Target, a putative mitochondrial hinge protein from Metakinetoplastina: MADEEPRDIKLDLEKDCLANNCQHKVLAYSACLERIKDIPSEKEPHCYHQYFDIVHCVDVCVDPKLWPTLV

Starting binder, a nanobody (VHH): QVQLVESGGGLVQPGGSLRLSCAASGFTSSNDDSIWVRQAPGKGPEWIAYIINDVVDYRDDSTKGRFTISRDNAKNTLYLQMTSLKPEDTALYYCARRKFGQFVLEYRGPGTQVTVSS

Modelled complex:
Amino acid sequence: MADEEPRDIKLDLEKDCLANNCQHKVLAYSACLERIKDIPSEKEPHCYHQYFDIVHCVDVCVDPKLWPTLV
Amino acid sequence: QVQLVESGGGLVQPGGSLRLSCAASGFTSSNDDSIWVRQAPGKGPEWIAYIINDVVDYRDDSTKGRFTISRDNAKNTLYLQMTSLKPEDTALYYCARRKFGQFVLEYRGPGTQVTVSS
Repeated sequence: MADEEPRDIKLDLEKDCLANNCQHKVLAYSACLERIKDIPSEKEPHCYHQYFDIVHCVDVCVDPKLWPTLV
Repeated sequence: QVQLVESGGGLVQPGGSLRLSCAASGFTSSNDDSIWVRQAPGKGPEWIAYIINDVVDYRDDSTKGRFTISRDNAKNTLYLQMTSLKPEDTALYYCARRKFGQFVLEYRGPGTQVTVSS
């Protein structure tokens, strides 16, 4: 193991942002999933916009620490 | 071995158009969340647009209506069509990707430079 990290900082940042900044977006996504669960699959229901709300919130929240480290 | 490589940047006059491409290799899933991000010197990143399958979402008010995200799954390539370019659009443009279900970005490319100047 030439490059062992003490822990995965991405997972830590994700958990912190979801719990502290973005939880209302997670709740909205969960509510959307509940709304569409009985819709027939041929109608192609989805919750991608609610998912985008979460990931954008997380992207903004983790930005100062994560974006400079991506390769 | 996952790799993202942007191309199509260059020098363009104000009011001009460019089409950026992002070639992806080493990915095995078609459900990944793909995004375009830009960053000008001394500024933080600006999150332009997101796409999963054919569903798109634009998050940057300064580029809405002028920039369009799309993709070609057969070529595993992401596109950003830019029109009505302005000097303030000058930046390094990156594509980035995360697997659907993850909330943090996993990969980004080295970026392609867009310079809007007369």

The site was mostly helical. Its centre was an aromatic and aliphatic patch of target Tyr48, Tyr51, Phe52 and Val55, bordered by histidines and aspartates, with a second helical stretch running from Lys10 to Leu18. Residues are numbered sequentially along each chain, not by an antibody scheme. Every structure, gain, loss and neutral effect here was a computational estimate rather than a measurement. Each round modified the best design so far, called the parent.

Round 1 put leucine in place of Asp33, a CDR1 residue that lay against target Tyr51. Relative to the parent, predicted binding improved, and Leu33 was kept. It touched target Tyr51, Phe52 and Val55, while binder Glu106 gained a salt bridge to target Lys10. A nonpolar side chain probably suited this patch better than a carboxylate, which is costly to bury.

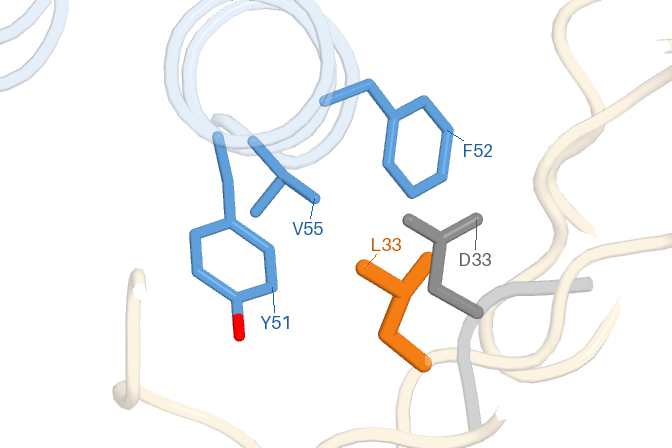
Leucine (orange) in place of Asp33 (gray), with target Tyr51, Phe52 and Val55 (blue). The close-ups each come from a single predicted structure, whose polar contacts are dashed; the discussion ignores those that don't recur across predictions.

Round 2 tried lysine in place of Phe100, which rested on target Tyr48 and Tyr51 from CDR3. The substitution was predicted to render the binder far less potent at binding. The variant could not be placed on the target with confidence. A flexible, charged chain was presumably a poor replacement for a ring against two tyrosines.

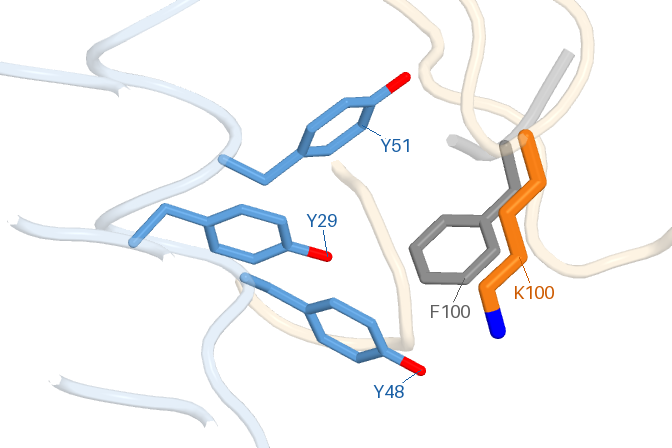
Lysine in place of Phe100, overlaid on the parent's pose, with target Tyr29, Tyr48 and Tyr51.

Round 3 put leucine in place of the binder's Val55, a CDR2 residue touching target His46, Tyr48 and His49. With this substitution, modelled binding weakened sharply. Leucine kept the first two contacts but lost His49, and binder Tyr50 lost its hydrogen bond to target His56. The longer side chain may have pushed CDR2 out of position.

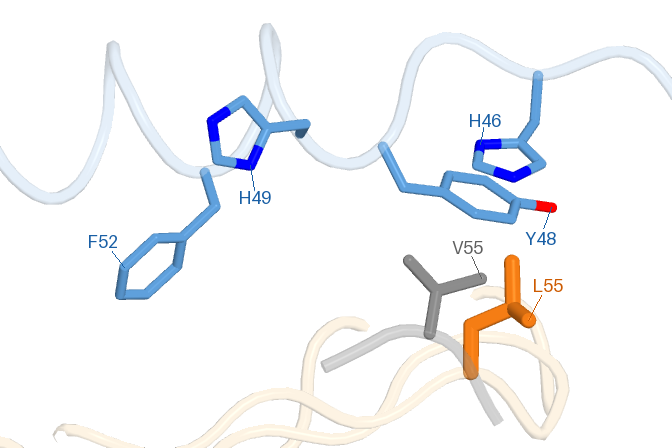
Leucine in place of binder Val55, with target His46, Tyr48, His49 and Phe52.

Round 4 tested lysine in place of Glu106, which paired with target Lys10 from CDR3 but also sat near the like charge of target Asp59. When lysine was introduced, predicted binding was greatly weakened. No reliable pose emerged. Turning the attraction to Lys10 into repulsion probably outweighed any relief near Asp59.

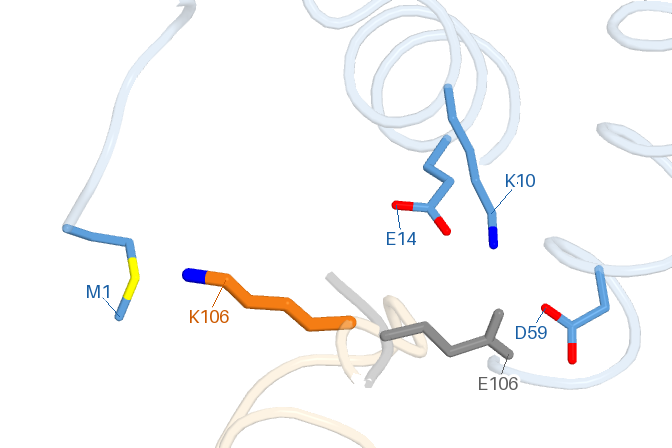
Lysine in place of Glu106, overlaid on the parent's pose, with target Lys10, Glu14 and Asp59.

Round 5 put phenylalanine in place of Leu33, then in contact with target Tyr51, Phe52 and Val55. Relative to the parent, computed binding deteriorated. The ring reached the same three residues, but binder Ile52 lost target Tyr51, binder Arg59 lost target Phe52, and the salt bridge to target Lys10 disappeared. The extra bulk seemed to unsettle the surrounding interface.

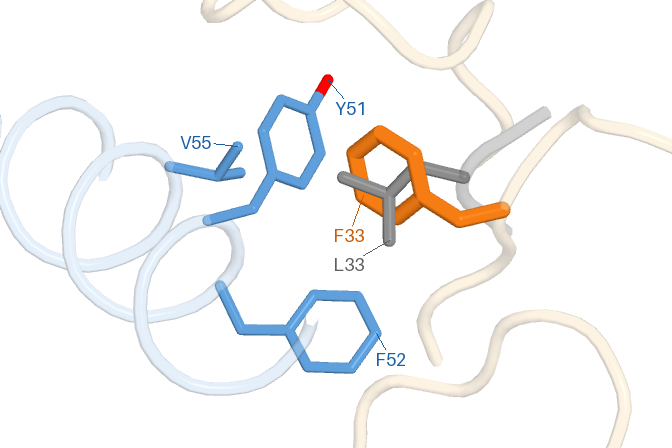
Phenylalanine in place of Leu33, with target Tyr51, Phe52 and Val55.

Round 6 tried proline in place of binder Val55, the neighbour of target His46, Tyr48 and His49. This was predicted to leave the binder much less able to bind. Its placement became uncertain, perhaps because proline restricted the backbone and removed an amide hydrogen that the CDR2 turn needed.

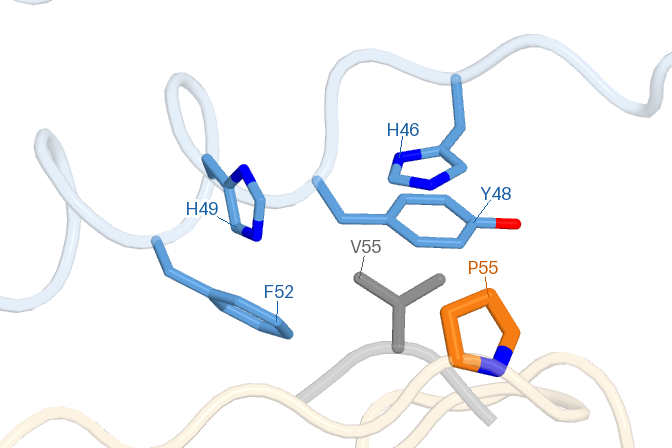
Proline in place of binder Val55, with target His46, Tyr48, His49 and Phe52.

Round 7 put glutamate in place of Asp57, a CDR2 residue that touched target His49 and Phe52 and lay near the similarly charged target Asp53. With glutamate, predicted binding held about steady, and the parent was retained. Glu57 formed a hydrogen bond to target His49, while the one from binder Tyr50 to target His56 was lost. The changes may have roughly cancelled.

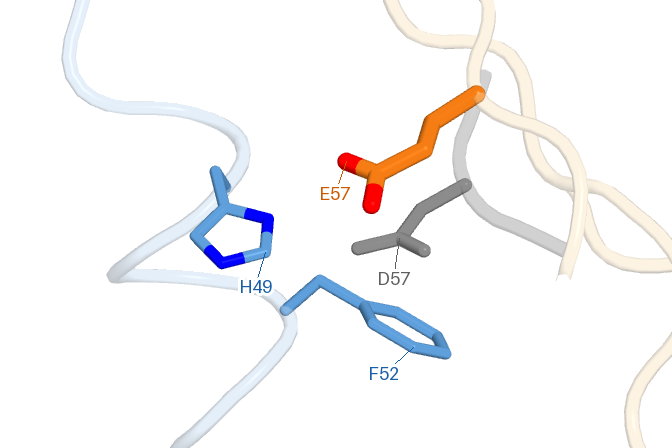
Glutamate in place of Asp57, with target His49 and Phe52.

Round 8 tested glutamate in place of Arg59, a CDR2 residue that lay along target Phe52 and His56 and made a salt bridge with target Asp53. When this reversal entered the parent, modelled binding was weakened. Only the Phe52 contact survived at this position, suggesting that the acidic edge of the site preferred a long, positive partner.

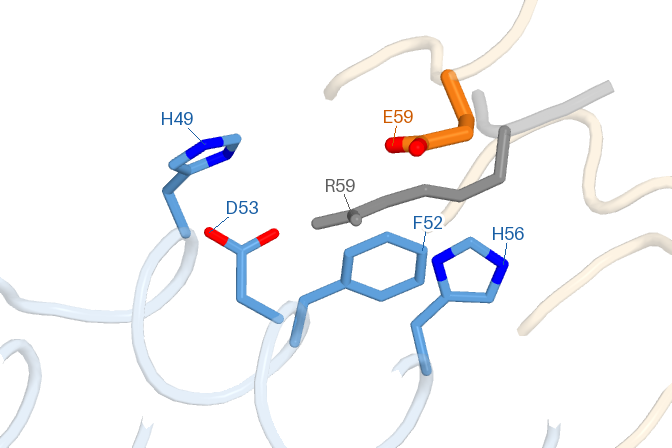
Glutamate in place of Arg59, with target His49, Phe52, Asp53 and His56.

Round 9 combined aspartate in place of Ile51, which grazed target Phe52 from CDR2, with histidine in place of Phe100, the partner of target Tyr48 and Tyr51. Against the parent, predicted binding deteriorated severely. The model found no dependable arrangement for the complex. A charge at 51 could have disturbed the fold, or the smaller, more polar ring could have packed poorly, but the two effects were not separable.

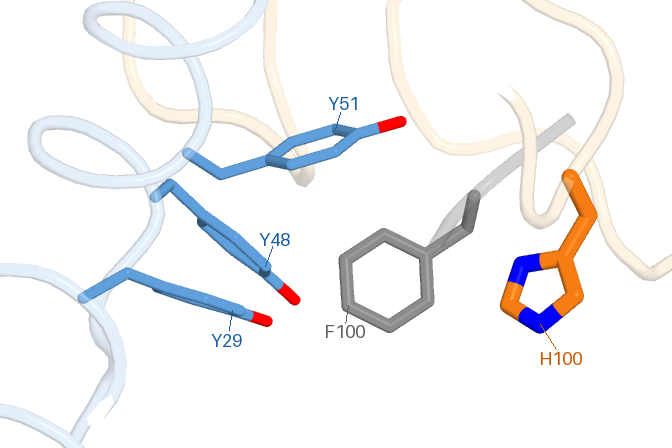
Histidine in place of Phe100, overlaid on the parent's pose, with target Tyr29, Tyr48 and Tyr51.

Round 10 put alanine in place of binder Val55, which still met target His46, Tyr48 and His49. The substitution was predicted to make the nanobody a weaker binder. Alanine reached only Tyr48 and was apparently too short for the two histidines.

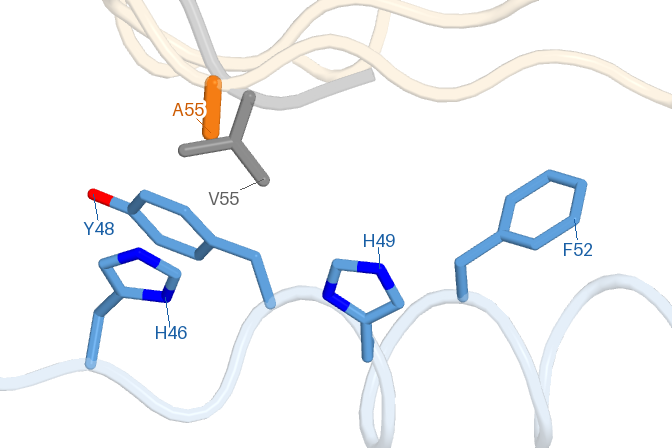
Alanine in place of binder Val55, with target His46, Tyr48, His49 and Phe52.

Round 11 paired serine in place of Asp54, a CDR2 residue without a consistent target contact, with glycine in place of Leu105, a CDR3 residue with a backbone hydrogen bond to target Glu14. With both, computed binding improved, and the variant became the parent. Ser54 also lacked a stable contact, Gly105 kept the bond, and binder Val104 gained target Lys15 and Leu18, although the hydrogen bond to target His56 was lost. Removing the leucine may have let CDR3 settle closer, but either substitution could have contributed.

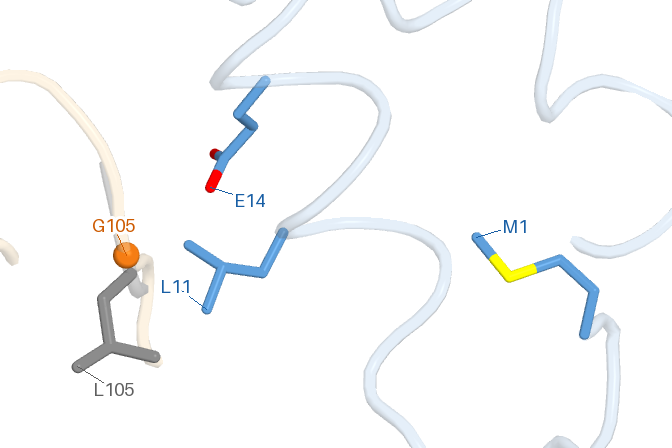
Glycine in place of Leu105, with target Met1, Leu11 and Glu14.

Round 12 tried isoleucine in place of Asn53, which hydrogen-bonded to target Tyr48 from CDR2. When isoleucine was introduced, predicted binding was much weakened. It leaned on Tyr48 without the bond, and binder Val104 lost target Lys15. A branched, nonpolar side chain possibly fitted this loop badly.

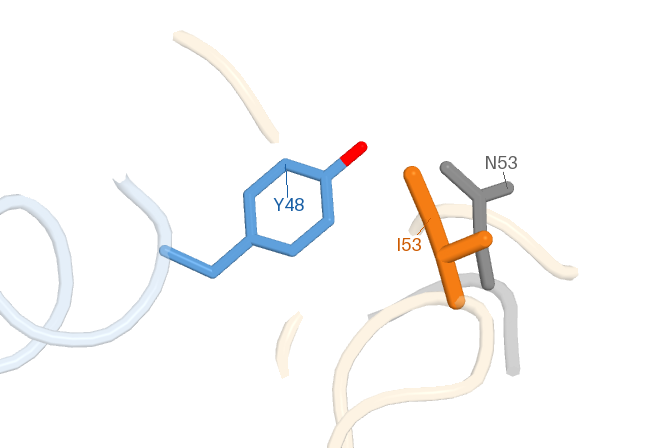
Isoleucine in place of Asn53, with target Tyr48.

Round 13 put threonine in place of Gly105, which had a backbone hydrogen bond to target Glu14. Relative to the parent, modelled binding deteriorated. That bond persisted, but binder Val104 lost target Lys15 and Leu18. Both leucine and threonine at 105 thus went with fewer Val104 contacts, suggesting that a side chain there hindered close approach.

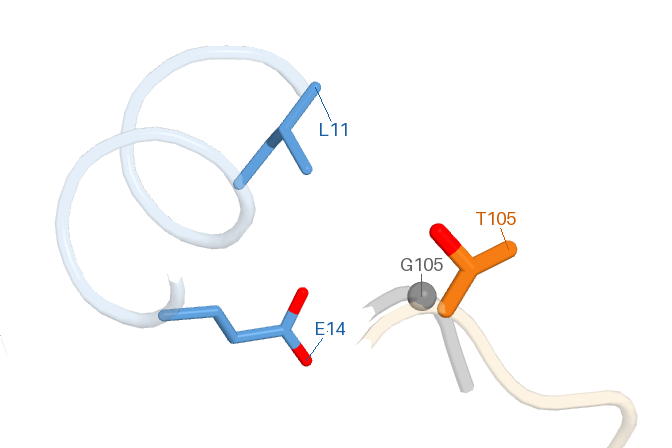
Threonine in place of Gly105, with target Leu11 and Glu14.

Round 14 tested glycine in place of Asn53, the hydrogen-bond partner of target Tyr48. This was predicted to leave binding about equally strong, and Asn53 stayed. Glycine made no lasting contact, while binder Glu106 gained a backbone hydrogen bond to target Glu14. The bond to Tyr48 therefore looked dispensable, and isoleucine's penalty more likely came from its shape.

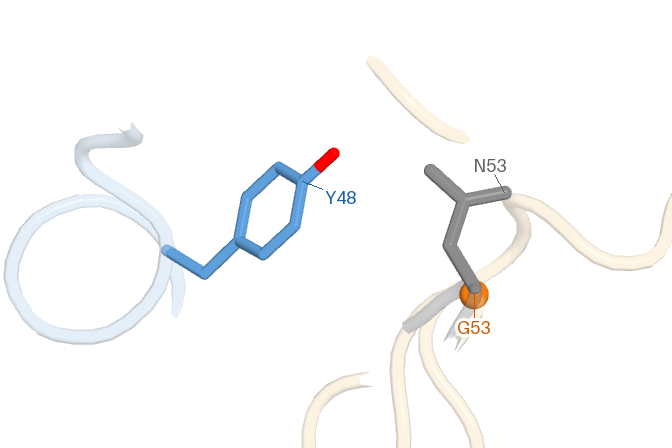
Glycine in place of Asn53, with target Tyr48.

Round 15 put isoleucine in place of Asp57, which by then only brushed target His49. With isoleucine, predicted binding weakened. It lay against target Tyr48, His49 and Phe52, but binder Leu33 and Trp47 both lost target Phe52, and binder Val55 lost target His46. The new packing appeared to come at the expense of established contacts.

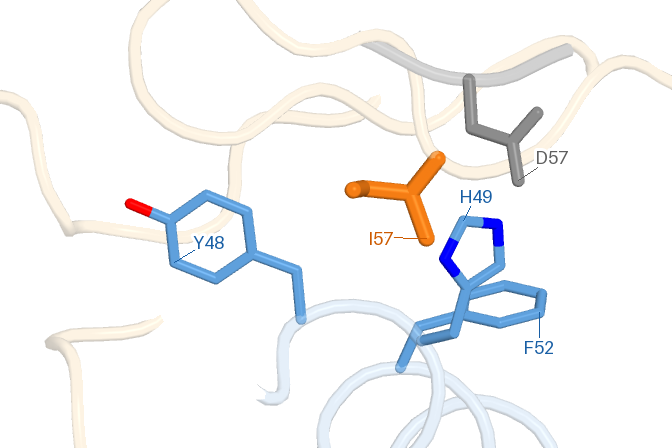
Isoleucine in place of Asp57, with target Tyr48, His49 and Phe52.

Round 16 tried proline in place of Gly101, a CDR3 residue with a backbone hydrogen bond to target Tyr51. When proline entered the parent, computed binding was improved, and Pro101 was carried forward. It only skimmed target Tyr29 and Tyr51, and the backbone bonds to Tyr51 from this position and from binder Lys99 were gone. The contacts did not explain the gain, though proline may have stiffened the loop in a useful shape.

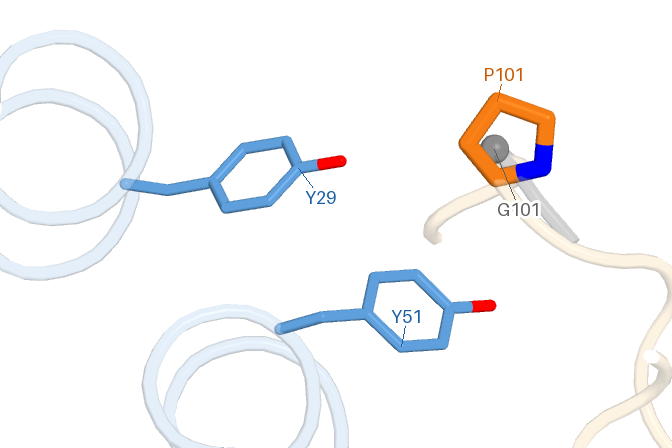
Proline in place of Gly101, with target Tyr29 and Tyr51.

Round 17 combined serine in place of Phe100 with tyrosine in place of Phe103. The first CDR3 ring had touched target Tyr48 and Tyr51, and the second target Leu18, Val26, Tyr29, Tyr51 and Ile54. Relative to the parent, predicted binding fell steeply. No trustworthy pose was obtained. Losing one ring, adding a hydroxyl in largely nonpolar surroundings, or both could have been responsible.

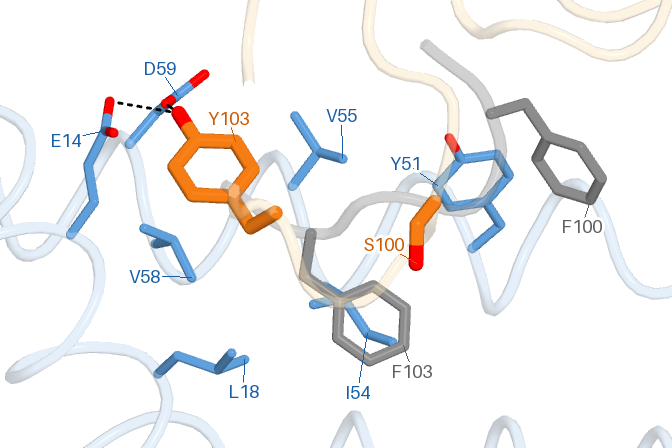
Tyrosine in place of Phe103 and serine in place of Phe100, with target residues including Leu18, Tyr51 and Ile54.

Round 18 paired leucine in place of Lys99, which lightly touched target Tyr51 from CDR3, with aspartate in place of Phe100, which covered target Tyr48 and Tyr51. Together they were predicted to render the binder far weaker. Both new residues made only glancing contact with Tyr51, and binder Phe103 lost target Val26. Loss of the ring was a plausible cause, given round 2, but Leu99 was never tested alone.

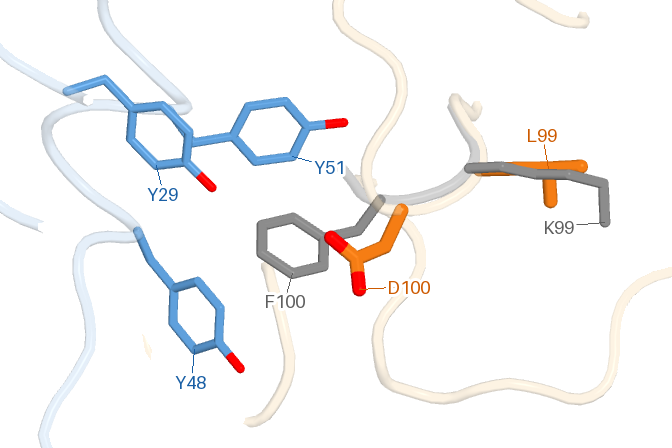
Aspartate in place of Phe100 and leucine in place of Lys99, with target Tyr29, Tyr48 and Tyr51.

Round 19 put alanine in place of Tyr50, a CDR2 residue that sat against target Phe52 and His56 and hydrogen-bonded to the latter. With alanine, modelled binding weakened. It kept only Phe52, and new contacts elsewhere, including binder Trp47 with target Val55, apparently did not make up for the missing ring and hydroxyl.

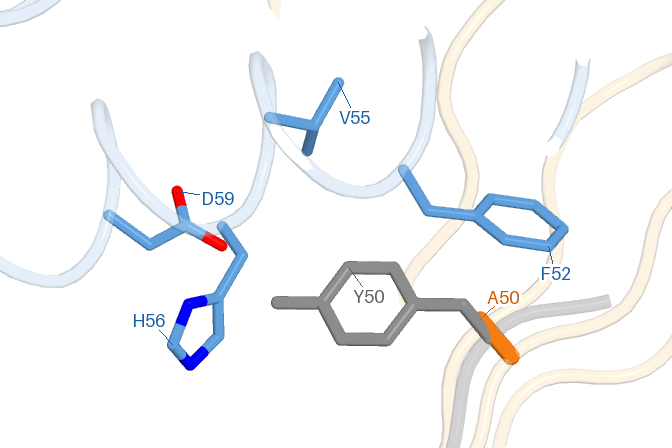
Alanine in place of Tyr50, with target Phe52, Val55, His56 and Asp59.

The best design came from round 16. It carried Leu33, Ser54, Pro101 and Gly105, had a confidently modelled interface, and was predicted to bind far better than the starting nanobody.

Final sequence: QVQLVESGGGLVQPGGSLRLSCAASGFTSSNDLSIWVRQAPGKGPEWIAYIINSVVDYRDDSTKGRFTISRDNAKNTLYLQMTSLKPEDTALYYCARRKFPQFVGEYRGPGTQVTVSS

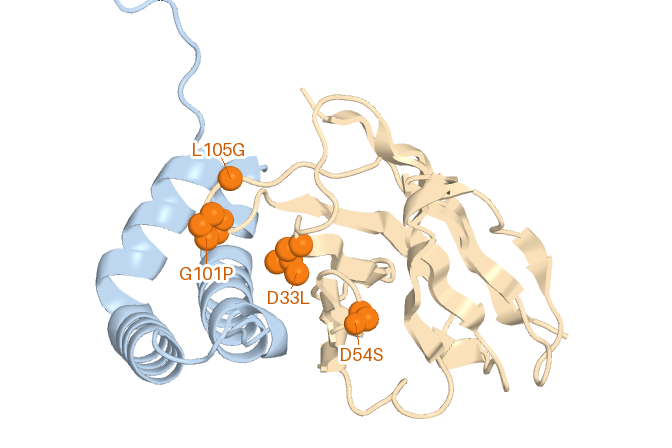
The final complex, with the target pale blue, the binder pale orange and the side chains that differ from the start as orange spheres.

Overall, the predictions favored closely fitted nonpolar side chains over the target's aromatic patch. On the binder, this meant leucine at 33 rather than aspartate or phenylalanine, valine at 55 rather than leucine, alanine or proline, and the rings of Tyr50 and Phe100. Binder Trp47, Ile52, Phe103 and Val104 also carried the modelled interface, though none was varied alone. Around that core, the predictions favored complementary charges, with binder Arg59 facing target Asp53 and binder Glu106 facing target Lys10, while the untested binder Arg98 bridged target Glu14 and Asp59. In CDR3 they preferred proline at 101 and glycine at 105, probably for loop shape. They argued against reversing the charge at binder position 59 or 106, giving up Phe100 for a polar residue, and placing isoleucine at 53 or 57, even where it added packing of its own.